Fitting a nanobody to a WapI family immunity protein

A surface crowded with charged and polar side chains is awkward to bind, because every group pulled away from water needs a new partner. This largely helical site on a WapI family immunity protein from Alteromonadales posed that problem, with lysines, arginines and acids surrounding a few nonpolar spots. All structures and binding outcomes here came from computation, not measurement.

Target sequence: MIALGDSASSTIQISPTSKISIDDWFQADIEIKVNCFSGKINAFFESGDLTRFYHDVIKLNKTLKGKAELLPREDQFKLSLIADNLGHIIVKGHAYEQACYGNCLNFEFEIDQSYLSELIDSLEIHVRI

Starting nanobody: QVQLQESGGGLVQAGGSLRLSCAASRSGLLFLTTNWYRQPPGMQRELVATIDTYGNINYADSVKGRFTISRDRARNTVYLQMNSLKPEDTGVYYCNALIFDVESADDEPYWGQGTQVTVSS

The predicted pose of the binder on its target:
């Protein structure tokens, strides 16, 4: 399970539901909990999406500049982590019910940079395996 | 320092198979775009196969259908399966990869030292 955020406030969890392997595609359940709203969707990913996101989050954590994005090709789900000038990470994105159609949850919240280390650890399991 | 090590080369008769491996010298490294090149005797090095970060694969026309590039994340290794080998496949095979160091957050290209493949008729 890939996890981001503070369980006491706002969280995003991504749980692969099919094997991440040599195959180009896998499915994952995505659960988003923010103030007043929550959502759960299932979306398709390519294994390279996680590899690039892992690479970019490590760079973001090291430099505290720029952004790291998880952008699955179908744009059903989008996740952006953006460093601000105050040492915070802005988490924002969207989750559609289905690719290109249905209800959409747009989310935005703030995390302390210390949560990036936990995200990196949770990603590593899925990138190495 | 980071080093790439090829293995699996050797002498094989035409029609045979070999599997080349490219492994990094330590943990904490991530293969990004990885290439296999070969240098036939007396000729320039030429690109054989590529696998990018997303898993997109490209082959030289001369090996398409016979060679397969793959990546094993658990072993942090890139492979080249070579089937139906021909004498013209003879040469030194090199691994070239953009490697991400998880600790330093640096991207750097590396070359292996090469492994000899000889296909006899």
């Amino acid at each position: 399970m890939i996890a981001l955020g503070d369980s006491a406030s706002s969280t995003i969890q991504i749980s692969p539901t099919s094997k991440i392997s040599i195959d180009d595609w896998f499915q994952a359940d995505i659960e988003i909990k923010v103030n007043c709203f929550s959502g759960k969707i299932n979306a398709f990913f390519e294994s390279g999406d996680l590899t690039r996101f892992y690479h970019d989050v490590i760079k973001l954590n090291k430099t505290l500049k720029g952004k790291a994005e998880l952008l699955p090709r179908e744009d059903q789900f989008k996740l952006s982590l953006i460093a601000d000038n105050l040492g915070h990470i802005i988490v924002k994105g969207h989750a559609y019910e289905q690719a290109c159609y249905g209800n959409c949850l747009n989310f935005e919240f703030e995390i302390d940079q210390s949560y990036l280390s936990e995200l990196i650890d949770s990603l590593e399991i899925h990138v190495r395996i | 320092q980071v080093q790439l090590q090829e293995s699996g080369g050797g002498l094989v008769q035409a029609g045979g198979s070999l599997r080349l491996s490219c492994a990094a010298s330590r943990s904490g490294l991530l293969f990004l775009t990885t290439n296999w090149y070969r240098q036939p005797p007396g000729m320039q090095r030429e690109l054989v196969a590529t696998i990018d970060t997303y898993g997109n694969i490209n082959y030289a026309d001369s090996v398409k259908g016979r060679f397969t590039i793959s990546r094993d994340r658990a072993r942090n290794t890139v492979y080249l399966q070579m089937n139906s080998l021909k004498p013209e496949d003879t040469g030194v095979y090199y691994c070239n990869a953009l490697i991400f160091d998880v600790e330093s957050a640096d991207d750097e290209p590396y070359w292996g030292q090469g492994t000899q493949v000889t296909v006899s008729s």

Numbering is sequential along each chain rather than by an antibody scheme. Every change was made in the binder, on the best design so far, called the template.

At the start, the binder's CDR3 loop lay along a target helix. Its Phe100 met target His55, Ile58 and Lys59, its Val102 met target Tyr54 and Ile58, and its Asp107 formed a salt bridge with target Lys59. CDR2 covered target Gly48, Thr51 and Arg52, while Leu30 in CDR1 leaned on target Tyr54.

T53L+Y54S+G55T was predicted to strengthen binding. In CDR2, the longer Leu53 kept threonine's contact with target Thr51 and added target Arg52, whose carbon stem can suit a nonpolar neighbor. Binder Ser54 hydrogen-bonded to that arginine in place of tyrosine's packing, and Thr55 grazed target Asp23, Asp24 and Glu46. The backbone of binder Ser104 also gained a hydrogen bond to target Lys62. This design became the template.

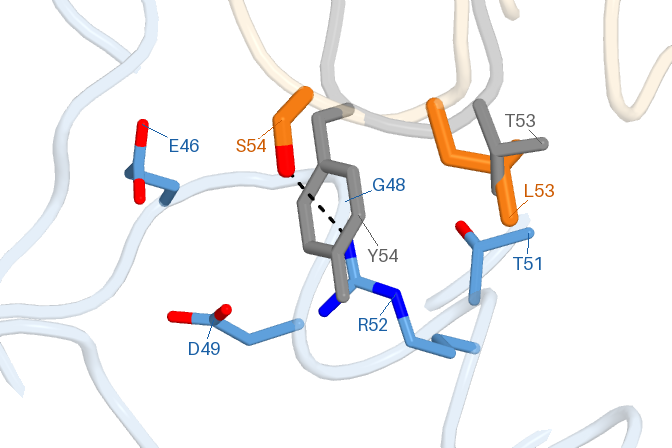
T53L and Y54S near target Gly48, Thr51 and Arg52, with old side chains gray, new ones orange and target residues blue. These views use one predicted model apiece and draw its polar contacts as dashes; the text follows the consensus of the predictions, so the two can differ.

L32V+T55I+S104G was computed to be strongly unfavorable. The shorter Val32 only brushed target His55, where leucine had rested, and Ile55 put a hydrocarbon near target Asp24, plausibly a poor trade for a hydroxyl. Gly104 kept the backbone bond to target Lys62, but binder Ala105 lost its own to target Lys59.

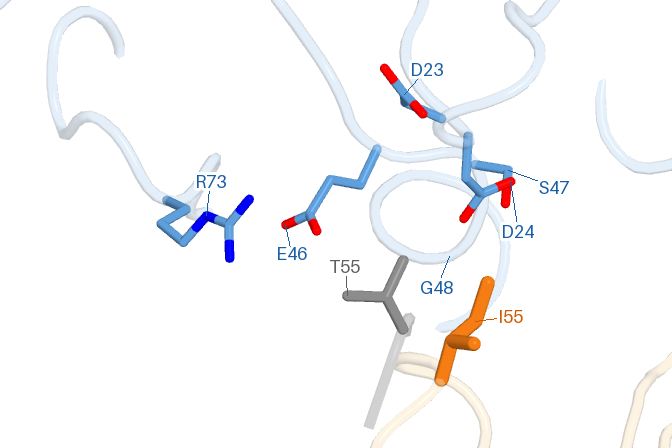
T55I beside target Asp23, Asp24 and Glu46.

V102F+A105S+D107E underperformed by a wide margin in silico. No reliable binding arrangement emerged, so only the old contacts offered clues. Phenylalanine may have been too bulky for valine's place against target Tyr54 and Ile58, though binder contacts with target Lys59 and Lys62 were also at stake.

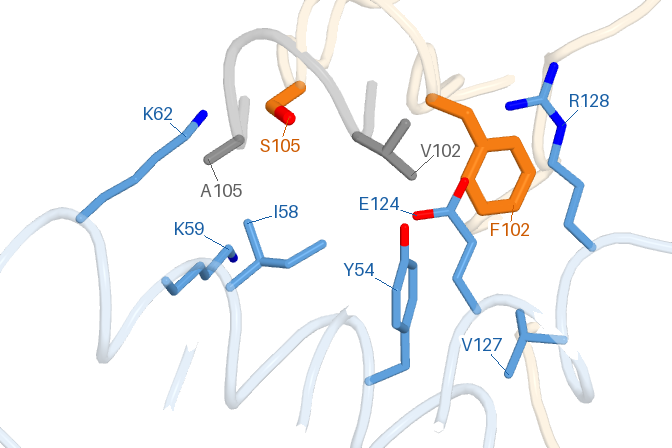
V102F and A105S near target Tyr54, Ile58, Lys59 and Lys62.

G28W+L32K+F100L was predicted to weaken binding sharply. The model could not place this binder with confidence. Gly28 had lacked a steady partner, but Leu32 and Phe100 had both touched target His55, so adding a charge and removing a broad ring may have disrupted that shared patch.

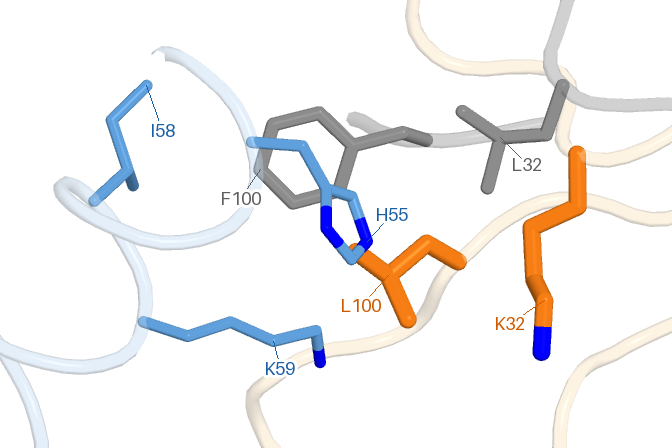
F100L and L32K laid onto the earlier pose, by target His55, Ile58 and Lys59.

L30W+L53P+T55S was predicted to be very damaging. Its position on the target was uncertain. Tryptophan could have crowded target Tyr54, and proline could have bent CDR2 while giving up leucine's reach to target Thr51 and Arg52.

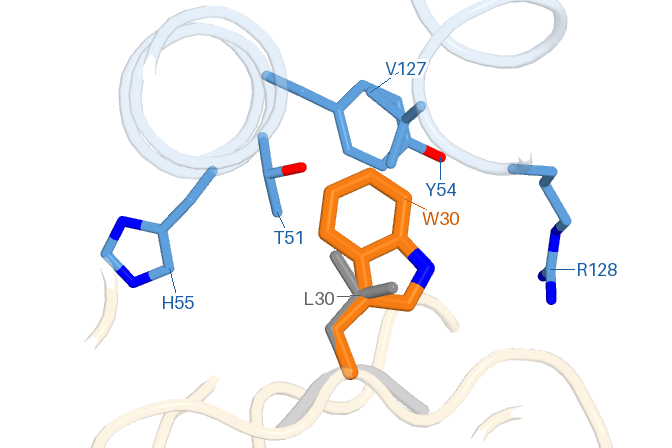
L30W laid onto the earlier pose, near target Thr51, Tyr54 and His55.

L30I+L53F+D107E fell far below the template in silico. Binder Ile30 added target Thr51, Phe53 added target His55, and Glu107 kept the salt bridge to target Lys59. However, the binder shifted, breaking hydrogen bonds from its Ser54, framework Arg73 and Ala105 to target Arg52, Ser47 and Lys59, respectively. The extra packing apparently did not repay those losses.

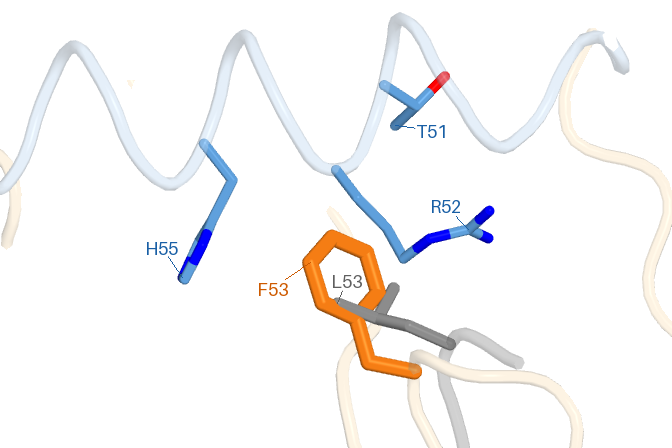
L53F by target Thr51, Arg52 and His55, with the old binder laid onto the new pose.

V102I+A105P was computed to be highly unfavorable. No dependable complex was found. Proline lacks a backbone NH and restricts a loop's shape, which may have disturbed the main-chain bond from binder position 105 to target Lys59. Isoleucine's extra bulk beside target Ile58 could also have contributed.

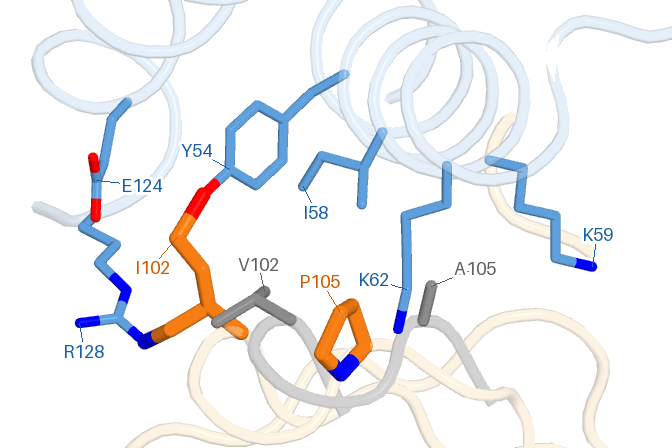
V102I and A105P near target Tyr54, Ile58, Lys59 and Lys62.

G28L+L32M was predicted to weaken binding greatly. Like the residues they replaced, binder Leu28 found no steady partner and Met32 rested on target His55. The pose moved, however, separating binder Leu30 and Val102 from target Tyr54 and trading some hydrogen bonds for others. The local contacts did not explain so large a drop.

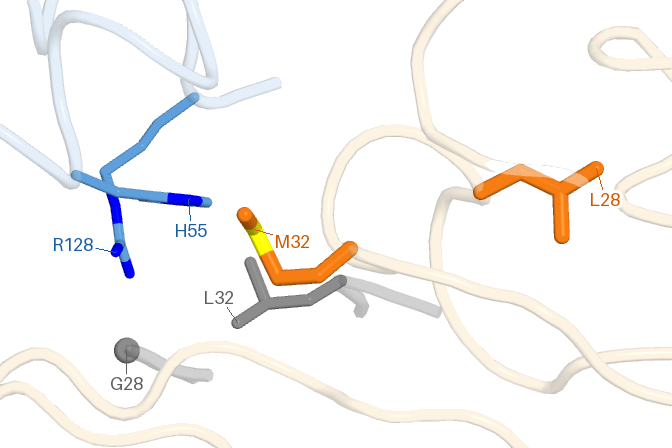
L32M and G28L with target His55 and Arg128.

L30G+F100Y+A105L badly underperformed in silico. With the docking unresolved, the cause remained open. Glycine removed the side chain that had met target Tyr54, tyrosine brought a hydroxyl to the patch around target Ile58, and leucine added bulk beside target Lys62.

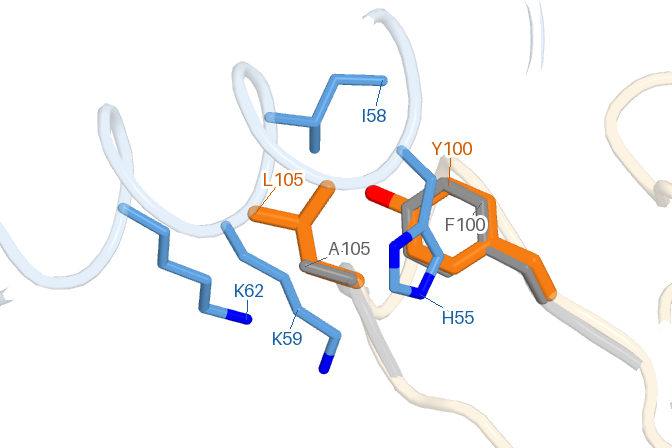
F100Y and A105L laid onto the earlier pose, near target His55, Ile58, Lys59 and Lys62.

L53G+F100L+D107L was predicted to be severely damaging. It too lacked a convincing pose. Together these changes removed the binder's leucine at target Thr51 and Arg52, its ring at target Ile58 and an acid paired with target Lys59, probably sacrificing both packing and charge attraction.

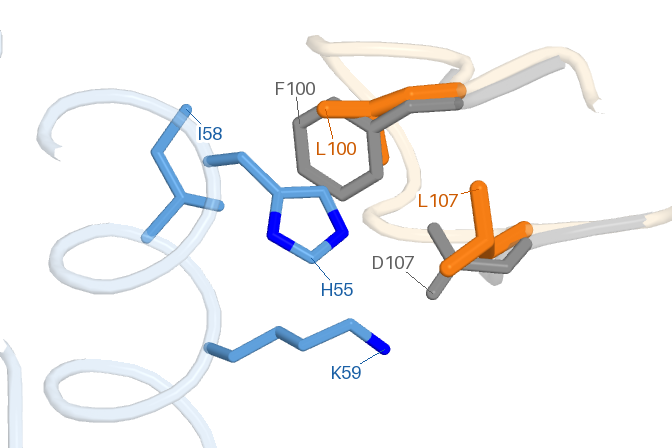
F100L and D107L laid onto the earlier pose, by target His55, Ile58 and Lys59.

L53N+T55A+D107Q was computed to be much less favorable than the template. The model settled on no clear placement. Asparagine made a packing position polar, alanine removed a hydroxyl near the target's acids, and neutral glutamine could not preserve the salt bridge to target Lys59.

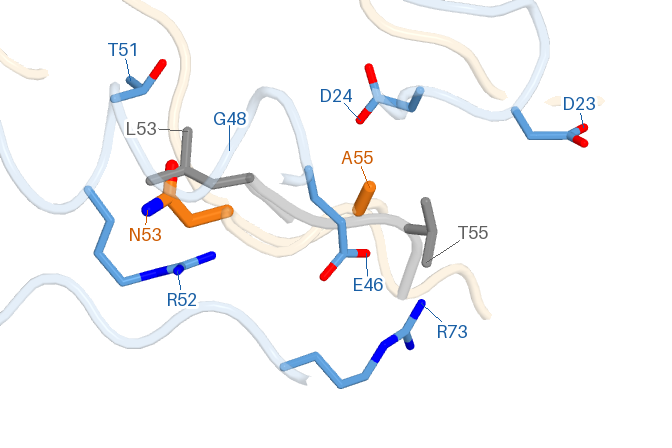
L53N and T55A laid onto the earlier pose, near target Asp24, Glu46, Thr51 and Arg52.

S54Y+T55G was predicted to be tolerated, leaving binding about the same. Binder Tyr54 exchanged serine's hydrogen bond to target Arg52 for packing against target Gly48 and Asp49, and Gly55 gave up only glancing contacts. This design was the starting sequence with T53L alone, which suggested that Leu53 supplied most of the earlier gain. The template was kept.

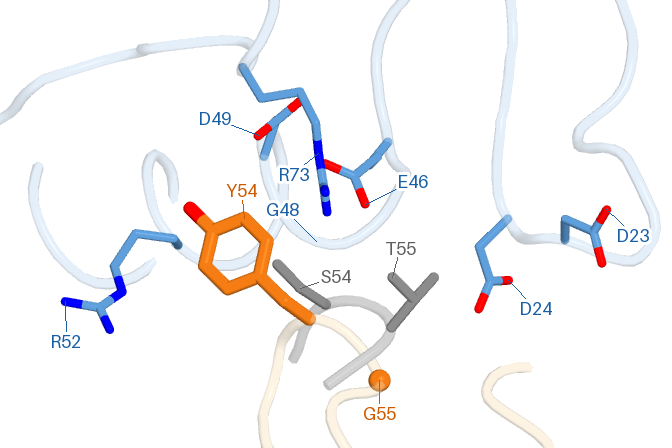
S54Y and T55G near target Glu46, Gly48, Asp49 and Arg52.

L53M+S54P+D107E was predicted to weaken binding substantially. Binder Met53 retained leucine's partners and Glu107 still paired with target Lys59, while Pro54 traded a hydrogen bond for contact with target Gly48. The binder shifted and lost its backbone bonds from Ser104 and Ala105 to the target's lysines. Glutamate's extra length might have displaced CDR3, but D107E was never tried alone.

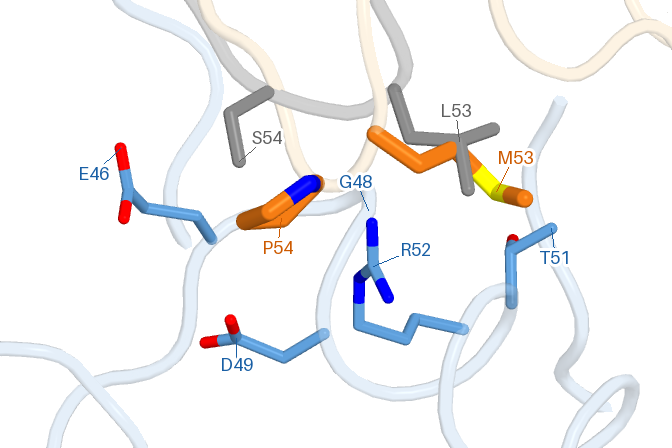
L53M and S54P near target Gly48, Thr51 and Arg52.

G28D+L32Y outperformed the template in silico. Binder Asp28 merely skimmed target Ile129, and Tyr32 gave up leucine's contact with target His55 without finding another. The benefit therefore seemed indirect. The binder repositioned, its Leu30 moving from target Tyr54 to Ile22 and its Phe31 settling onto target Ser47 and Gly48. Binder Ser54 left target Arg52 and hydrogen-bonded to target Glu46 and Asp49. Both changes were carried into the new template, and neither could be credited alone.

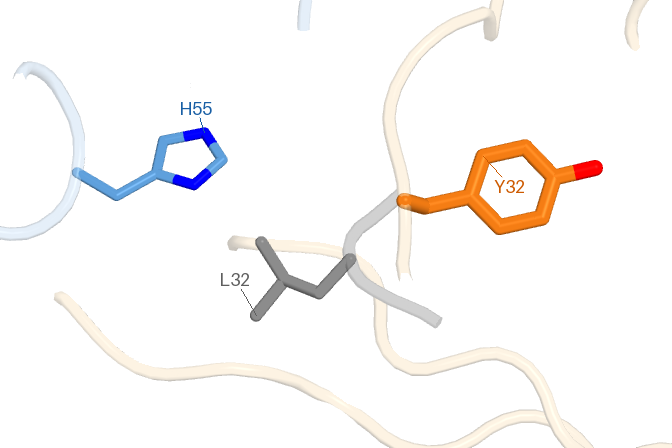
L32Y beside target His55.

F31W+S54H+D106Y was computed to be deeply unfavorable. No trustworthy pose remained. Larger rings may not have fitted where binder Phe31 and Ser54 lay close to target Gly48, and tyrosine removed the charge that had paired binder Asp106 with target Lys59.

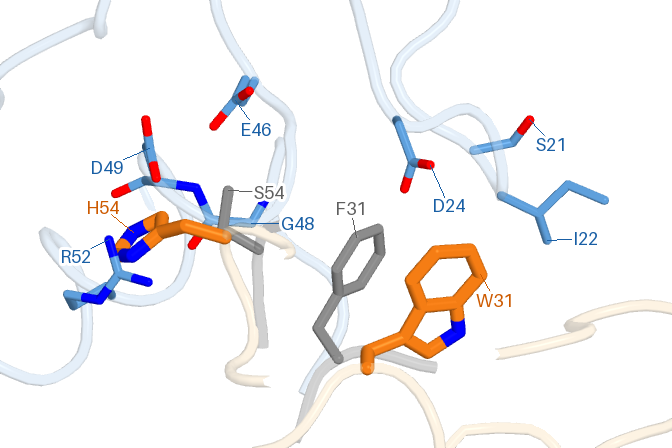
F31W and S54H laid onto the earlier pose, near target Ile22, Glu46, Gly48 and Asp49.

F31L+L53I+N56D was predicted to be markedly damaging. Binder Leu31 touched only target Ile22, abandoning the ring's contacts with target Ser47, Gly48, Thr51 and Arg128. Ile53 exchanged target Arg52 for Thr51, and Asp56 swapped a hydrogen bond to target Arg73 for a salt bridge with target Arg52. That charge pair apparently could not offset the lost packing and binder Ser54's broken bond to target Glu46.

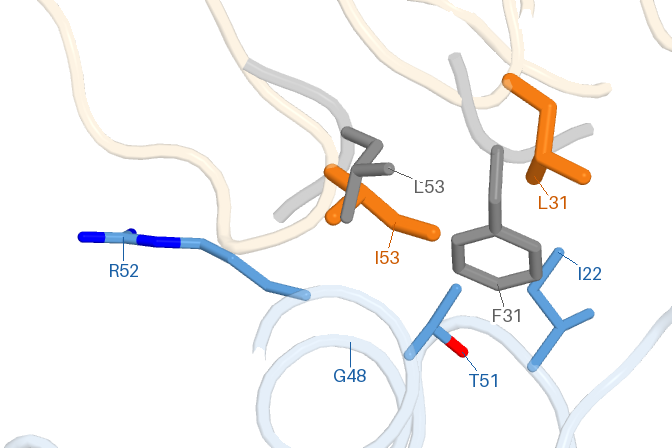
F31L and L53I near target Ile22, Gly48, Thr51 and Arg52, with the old binder laid onto the new pose.

The best design overall carried G28D+L32Y+T53L+Y54S+G55T. It was predicted to bind far better than the start, with a confidently modelled interface.

Final nanobody: QVQLQESGGGLVQAGGSLRLSCAASRSDLLFYTTNWYRQPPGMQRELVATIDLSTNINYADSVKGRFTISRDRARNTVYLQMNSLKPEDTGVYYCNALIFDVESADDEPYWGQGTQVTVSS

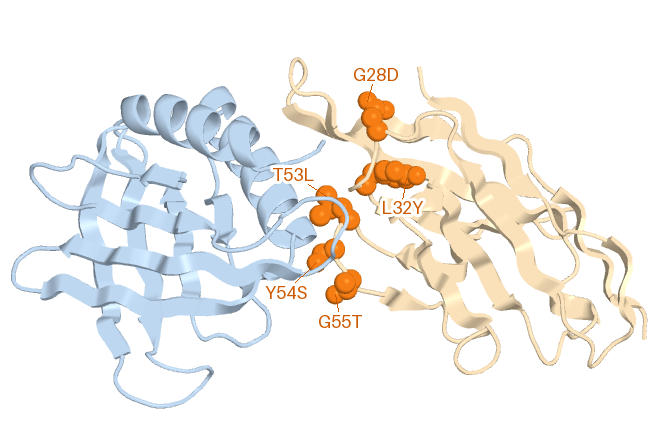
The final complex, with the target pale blue, the binder pale orange and side chains that differ from the start as orange spheres.

The predictions favored nonpolar anchors bordered by polar partners. The binder's anchors were an aromatic Phe31 over target Ser47, Gly48 and Thr51, Leu53 against target Gly48 and Arg52, and Phe100 with a compact Val102 around target Ile58. Binder Leu29 and Leu30 added packing on target Ile129 and Ile22.

Around them, the final model favored small hydrogen-bonding residues at binder positions 54 to 56, facing target Glu46, Asp49 and Arg73, although tyrosine at 54 and glycine at 55 were tolerated in the earlier pose. Binder Asp52 and Asp106 supplied acids for target Arg52 and Lys59, binder Arg73 paired with target Asp24, and the CDR3 backbone bonded to target Lys62.

The predictions argued against resizing the phenylalanines, replacing Leu53 or Asp107, enlarging Val102 or Ala105, and putting proline into the contacting loops. Those changes were only tried in combination, so each remained a caution rather than a rule.